The starting design was a 125-residue nanobody, modelled against the helices of a DUF2443 domain-containing protein from Helicobacter. Every structure and outcome described here came from computation, not from measurement.

Target sequence: MLQRIDQMTQEMENAKLELQIALNLVGLSMQEYIMIKRGAQDLPESVSLWALEEVNQRAEQLKHHLDRLNRLKKELFVF

Starting nanobody: EVQLVESGGGVVQPGRSLRLSCAASGFTISEYSMHWVRQAPGKGLEWIGNIGDDGSTNYNPSLKSLVTISRDDSTNTLYLQMNSLRAEDTAIYYCARGDSSFDGERLILLFLDSWGKGTLVTVSS

Folding the sequences together gives this model.
Amino acid sequence: MLQRIDQMTQEMENAKLELQIALNLVGLSMQEYIMIKRGAQDLPESVSLWALEEVNQRAEQLKHHLDRLNRLKKELFVF
Amino acid sequence: EVQLVESGGGVVQPGRSLRLSCAASGFTISEYSMHWVRQAPGKGLEWIGNIGDDGSTNYNPSLKSLVTISRDDSTNTLYLQMNSLRAEDTAIYYCARGDSSFDGERLILLFLDSWGKGTLVTVSS
Repeated sequence: MLQRIDQMTQEMENAKLELQIALNLVGLSMQEYIMIKRGAQDLPESVSLWALEEVNQRAEQLKHHLDRLNRLKKELFVF
Repeated sequence: EVQLVESGGGVVQPGRSLRLSCAASGFTISEYSMHWVRQAPGKGLEWIGNIGDDGSTNYNPSLKSLVTISRDDSTNTLYLQMNSLRAEDTAIYYCARGDSSFDGERLILLFLDSWGKGTLVTVSS
């Protein structure tokens, strides 16, 4: 049980790192990316839609791992 | 249609208190995690705190002595109480909706799915 949490936490941390790497490659900070997703900031012309889609996929992967970890923690809370 | 409308901002003197409201429509706020976020001039977004669907609250440690988040389910309204306001509290204050009670505060901003337009609070003598 605790080893499953450790494994899922590591997978989530790896997904965080992958997102940060993708952001660095396109020259966006996390704050800039959030503002772009909100529609409160325009996408810089130096960032292609293809590059942004790579960042979006990493963010989706991170969300997936966070959702999995949250579900497991809720299962342990019930027990 | 999901809408969030903040109100209660304005010019206030240092040391005073202010309560902001966020009227929600198109969804029931007690079913979601509801958040307050602010952005000071020339700065990035700063998460203030949340109230989860279970009523639990979490706060940015740097702000927790200054703020209180509450909600009124009968009016579908979220509140932010701010005390002992300082010039550095001048910011646009946003309410936002999340679908997770996970407490990773930097990651929370990434996954807030609905935001209000904000209300400006200016703390000035």

Residues are numbered sequentially along each chain, not by an antibody scheme. The nanobody met the target mainly through its third binding loop, CDR3. There, L110 lay against the target's Y33 and I34 and made a backbone hydrogen bond to K37, while F111 rested on the target's L62, K63 and L66. In the same loop, D99 formed a salt bridge with target K63, F102 touched target K73, and L107 touched target K16.

The framework took part too. Its L45 sat against target M35 and made a backbone hydrogen bond to target Q31, and its W115 leaned on target R38. Each design below was built from, and compared with, the best one so far, called the baseline.

## Design 1: R106->E

The CDR3 replacement R106->E ranked better and became the baseline. The arginine had made no lasting contact with the target, whereas the glutamate settled against target M30. Nearby, binder L109 picked up target I34. An acidic side chain may suit this lysine-rich surface better than a basic one, although E106 formed no salt bridge.

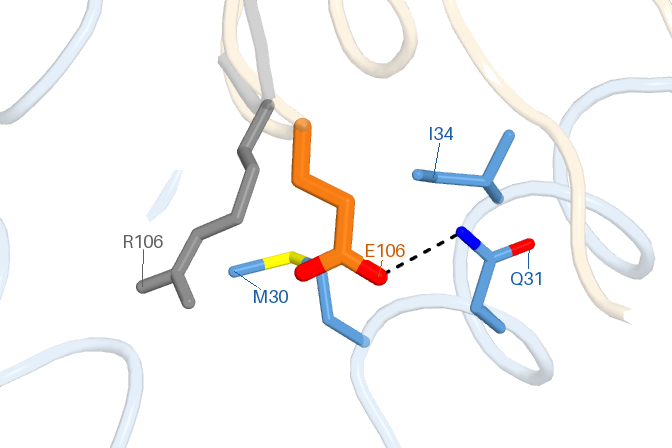
R106->E beside target M30, Q31 and I34, with the old side chain in gray, the new one in orange and target residues in blue. These views use one predicted model apiece and draw its polar contacts as dashes; some don't hold up in repeat predictions, and the text doesn't count them.

## Design 2: F111->L

With F111->L, also in CDR3, the design ranked worse. Phenylalanine had spanned target A59, L62, K63 and L66, but leucine reached only K63 and L66. Binder L110 also lost target I34, while binder Y94 gained target R38. Leucine is hydrophobic too, but it probably covered too little of this helix, and F111 stayed.

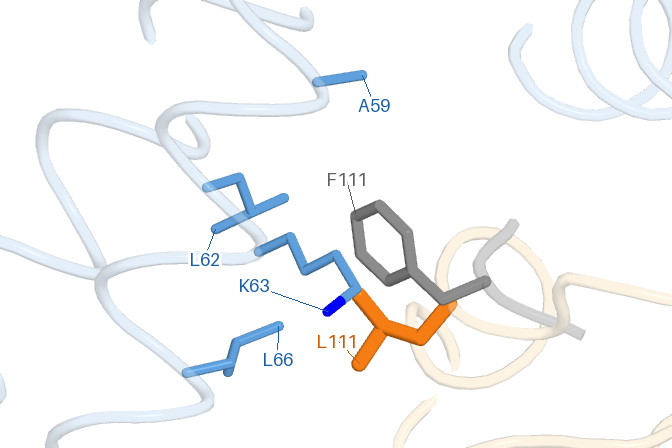
F111->L with target A59, L62, K63 and L66.

## Design 3: L109->Q

L109->Q ranked far worse and was dropped. This CDR3 leucine had rested on target I34, and with glutamine the nanobody could not be placed reliably on the target. A polar amide may be a poor partner for isoleucine, or the leucine may have helped shape the loop.

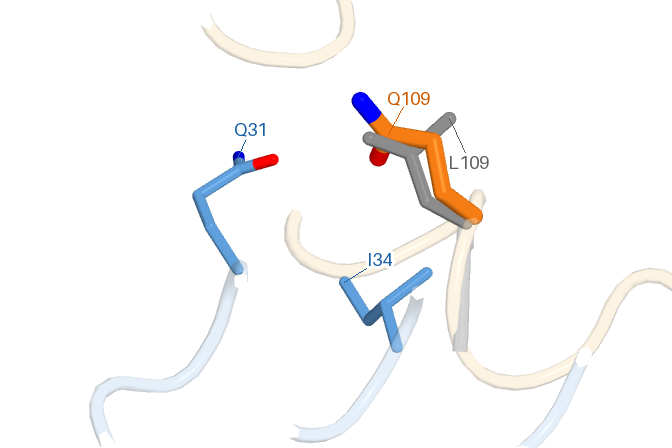
L109->Q near target Q31 and I34.

## Design 4: E106->N

The replacement E106->N ranked worse, so glutamate remained. Asparagine gave up the contact with target M30 and found no stable substitute, although binder L110 gained a backbone hydrogen bond to target K37. Asparagine is both shorter than glutamate and uncharged, and either difference could have mattered.

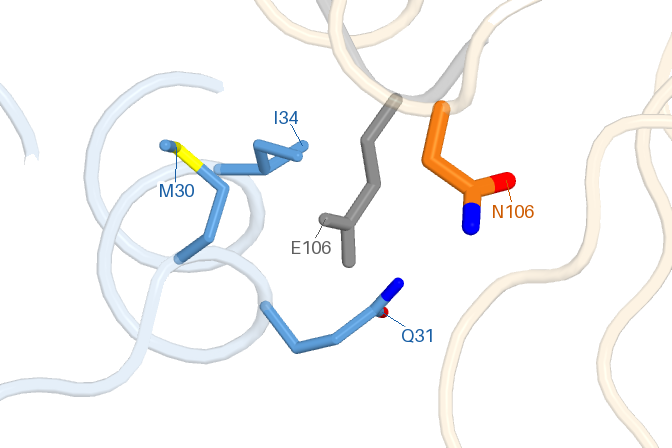
E106->N alongside target M30, Q31 and I34.

## Design 5: G104->D

G104->D, in CDR3, ranked better and joined E106 in the baseline. Where glycine had no consistent contact, aspartate formed a salt bridge with target K16, the likeliest source of the gain.

The surrounding changes were mixed. Binder Y94 gained target R38 and binder L110 gained target M30, but binder L109 eased away from target I34, and binder D99 came close to another negative charge, target D67.

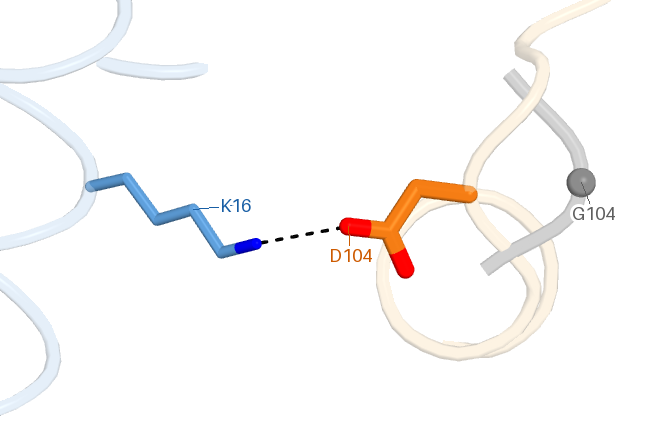
G104->D and target K16.

## Design 6: D104->Y + L110->F + F111->I

Together, D104->Y + L110->F + F111->I ranked far worse, and none was kept. The nanobody shifted on the target. Position 104 traded its salt bridge with target K16 for contact with M12. Position 110 left target M30, Y33, I34 and K37 for L19 and the patch that binder F111 had occupied, while I111 only grazed target L66.

Binder E106 moved from target M30 to a salt bridge with K16, and binder D99 lost its bridge to target K63. With so much rearranged, this design alone could not assign the loss to any one replacement.

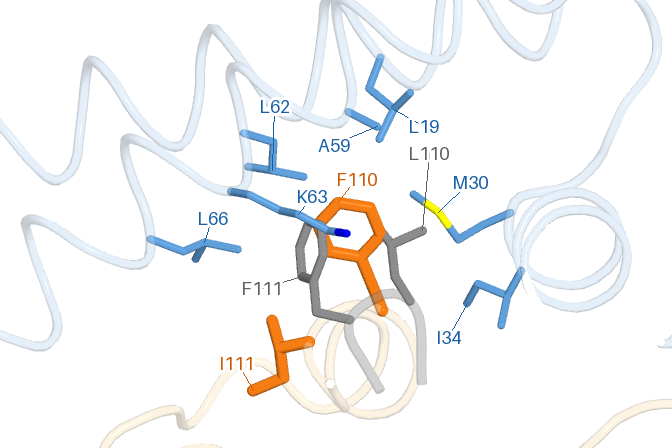
L110->F + F111->I among target L19, M30, I34, A59, L62, K63 and L66.

## Design 7: F111->W

The design carrying F111->W ranked far worse, leaving the baseline unchanged. Tryptophan held on to target L62, K63 and L66 but lost A59. Binder L107 slid from target L66 to L62, binder L109 regained target I34, and binder Y94 lost target R38. The larger ring may have crowded the loop, though these modest changes do not fully explain so large a drop.

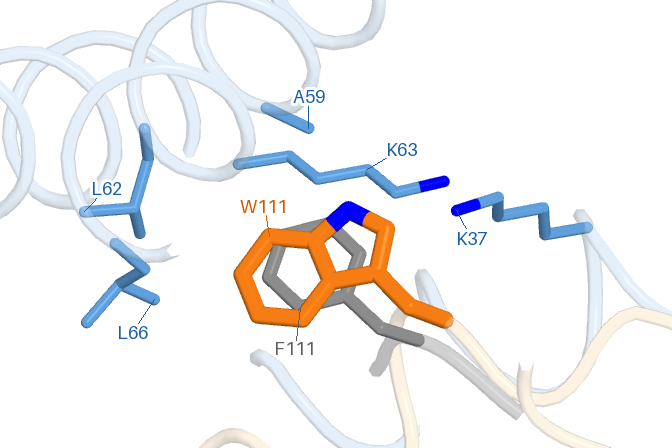
F111->W with target K37, A59, L62, K63 and L66.

## Design 8: F111->R

F111->R ranked worse and was set aside. Of the phenylalanine's target partners, arginine kept only L66, and it added a salt bridge to target D67. Meanwhile, binder D99 lost its bridge to target K63, and binder L110 lost its backbone hydrogen bond to target K37. The new charge pair apparently did not repay those losses.

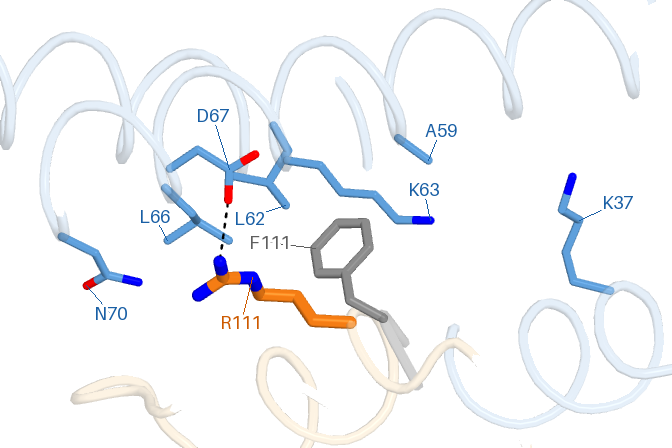
F111->R amid target residues including K37, K63, L66 and D67.

## Design 9: L107->E

Making the CDR3 replacement L107->E gave a design that ranked far worse, so leucine stayed. Glutamate touched target K16 and L66 as leucine did in the baseline, and even added a salt bridge to K16. However, binder Y94 lost target R38, and binder L110 lost target M30. One possible reason for the drop is that a charge beside hydrophobic L66 cost more than the bridge returned, especially as the baseline already paired K16 with binder D104.

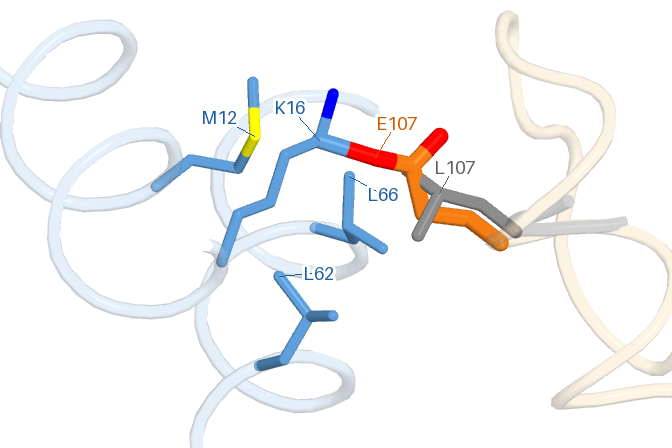
L107->E next to target M12, K16, L62 and L66.

## Design 10: L110->K

L110->K ranked far worse and was not carried forward. Leucine had nestled against target M30, Y33 and I34, with a backbone hydrogen bond to K37. The lysine variant yielded no dependable model of the complex, plausibly because burying a charge among those largely nonpolar side chains is costly.

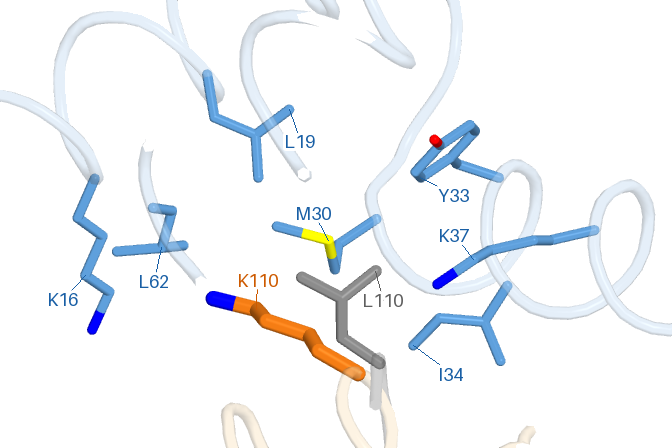
L110->K, laid onto the baseline's pose, with target residues including M30, Y33, I34 and K37.

## Design 11: L110->F

On its own, L110->F ranked far worse, and the baseline held. The leucine's fit against target M30, Y33 and I34 gave way to an uncertain placement of the whole nanobody. Since phenylalanine is also hydrophobic, this site seemed to care about size and shape as well.

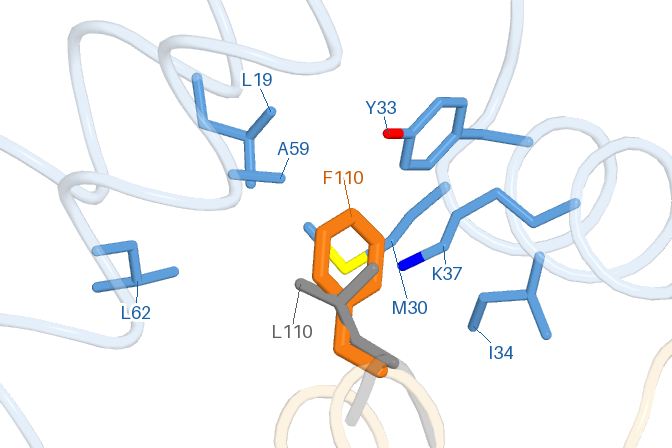
L110->F among target residues including L19, M30, Y33 and I34.

## Design 12: D104->Y + L109->V + F111->Q

The combination D104->Y + L109->V + F111->Q ranked far worse and was discarded. In the baseline, D104 had paired with target K16, L109 had brushed target Q31 and I34, and F111 had covered the patch around target L62. The variant had no trustworthy pose from which to read new contacts. Removing both a charge pair and an aromatic ring was probably damaging, but the effects could not be separated.

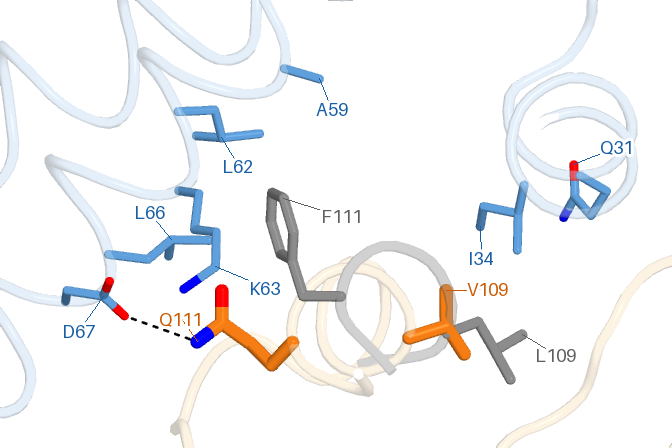
L109->V + F111->Q with target Q31, I34, A59, L62, K63, L66 and D67.

## Design 13: L107->I

With L107->I, the ranking stayed about the same, and the baseline kept leucine. Isoleucine still touched target K16 but no longer L66, and binder Y94 lost target R38. Neither lost contact appeared essential. Set beside the glutamate result, this suggested that nonpolar character mattered more here than exact branching.

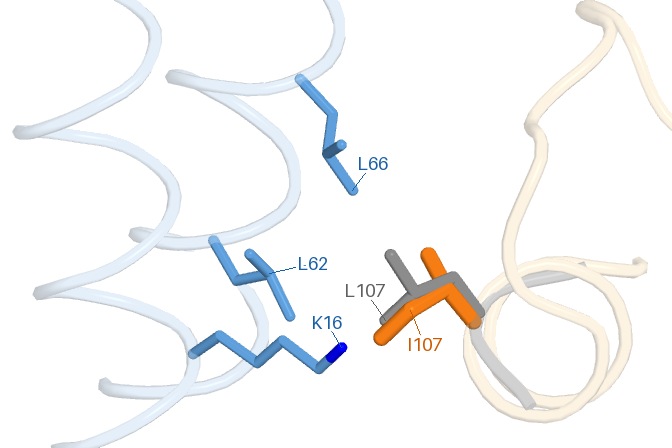
L107->I near target K16, L62 and L66.

## Design 14: D53->S + S100->I + F102->Y

D53->S + S100->I + F102->Y ranked better, and all three replacements entered the baseline. Position 53, in CDR2, had no persistent target contact before or after. In CDR3, I100 reached target N70, where serine had lacked a regular partner. F102 by now lay against target L66, and tyrosine preserved that contact while adding a hydrogen bond to target D67.

Both CDR3 changes made chemical sense, since isoleucine offers more packing surface and a tyrosine hydroxyl can donate a hydrogen bond to a carboxylate. Neither was tested alone, so neither could take the credit.

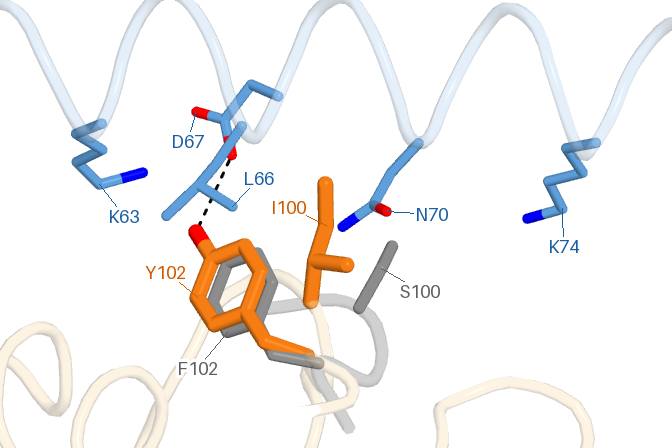
S100->I + F102->Y beside target K63, L66, D67, N70 and K74.

## Design 15: S53->D

The reversal S53->D ranked about level with the baseline, which retained serine. Neither residue engaged the target in a sustained way. The previous gain therefore most likely came from I100, Y102 or both.

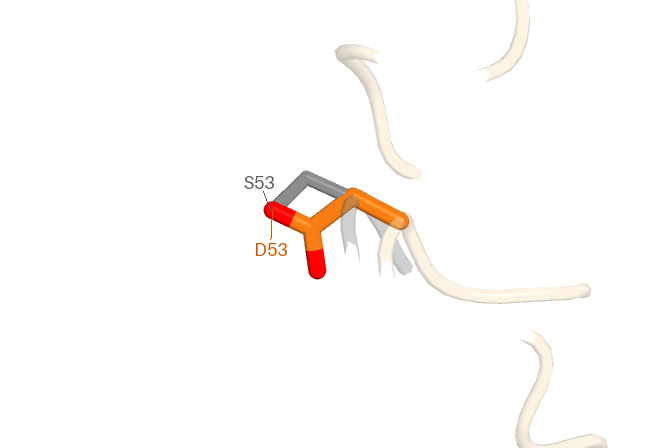
S53->D, with no target residue close enough to be drawn.

## Design 16: F111->S

F111->S ranked far worse and was not adopted. Serine maintained none of the ring's contacts with target A59, L62, K63 and L66, and neighboring binder L110 lost target M30. A small polar side chain presumably left the patch uncovered and the adjacent leucine less well supported.

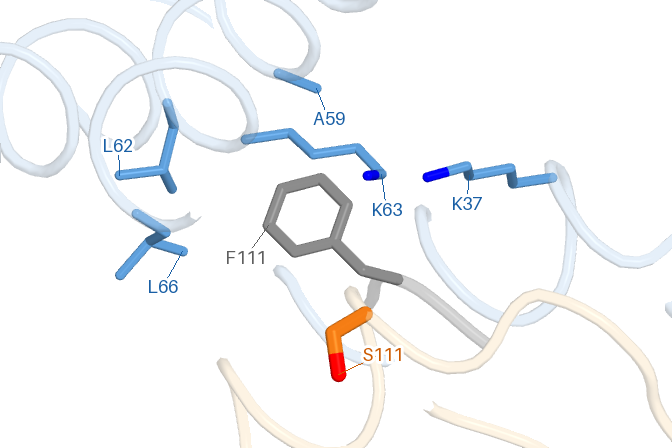
F111->S with target K37, A59, L62, K63 and L66.

## Design 17: F111->D

With F111->D, the design ranked far worse, so phenylalanine stayed. No convincing arrangement of the complex emerged. Aspartate is short and charged, and it was probably a poor substitute for a ring lying across target A59, L62 and L66, even with the target's positive K63 nearby.

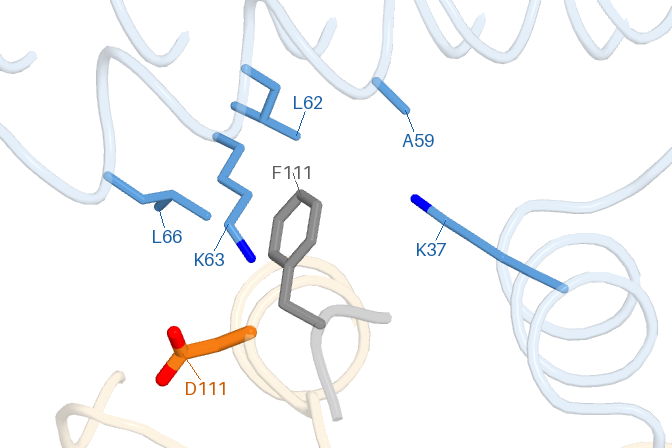
F111->D alongside target K37, A59, L62, K63 and L66.

## The final design and what the target wants

Design 14 was the best overall and ranked far better than the start. It carried D53->S + S100->I + F102->Y + G104->D + R106->E, and its interface was predicted with confidence.

Final nanobody: EVQLVESGGGVVQPGRSLRLSCAASGFTISEYSMHWVRQAPGKGLEWIGNIGSDGSTNYNPSLKSLVTISRDDSTNTLYLQMNSLRAEDTAIYYCARGDISYDDEELILLFLDSWGKGTLVTVSS

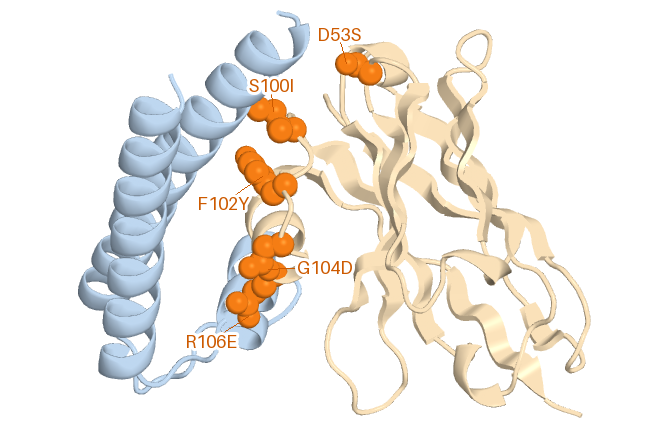
The whole final complex, with the target in pale blue, the binder in pale orange and the side chains that differ from the start as orange spheres.

The predictions favored a closely fitted hydrophobic core in CDR3: leucine at 110 against target M30, Y33 and I34, and phenylalanine at 111 across target A59, L62, K63 and L66. Every alternative tried at either position ranked worse. Beside that core, they favored leucine at 109 and accepted leucine or isoleucine at 107. Framework L45 and W115 still met target M35 and R38, but were never varied.

Around the core, the predictions preferred aspartate at 104 to pair with target K16, and glutamate at 106 against target M30. They also favored, as a pair, isoleucine at 100 on target N70 and tyrosine at 102 hydrogen bonded to target D67. Serine and aspartate served about equally at 53.

The changes to avoid were resizing the side chains at 110 and 111, placing a charge at 107, 110 or 111, and putting a polar group at 109 or 111. A new salt bridge went with better predicted binding when it came from a previously unengaged position, but not when it cost the interface a hydrophobic side chain.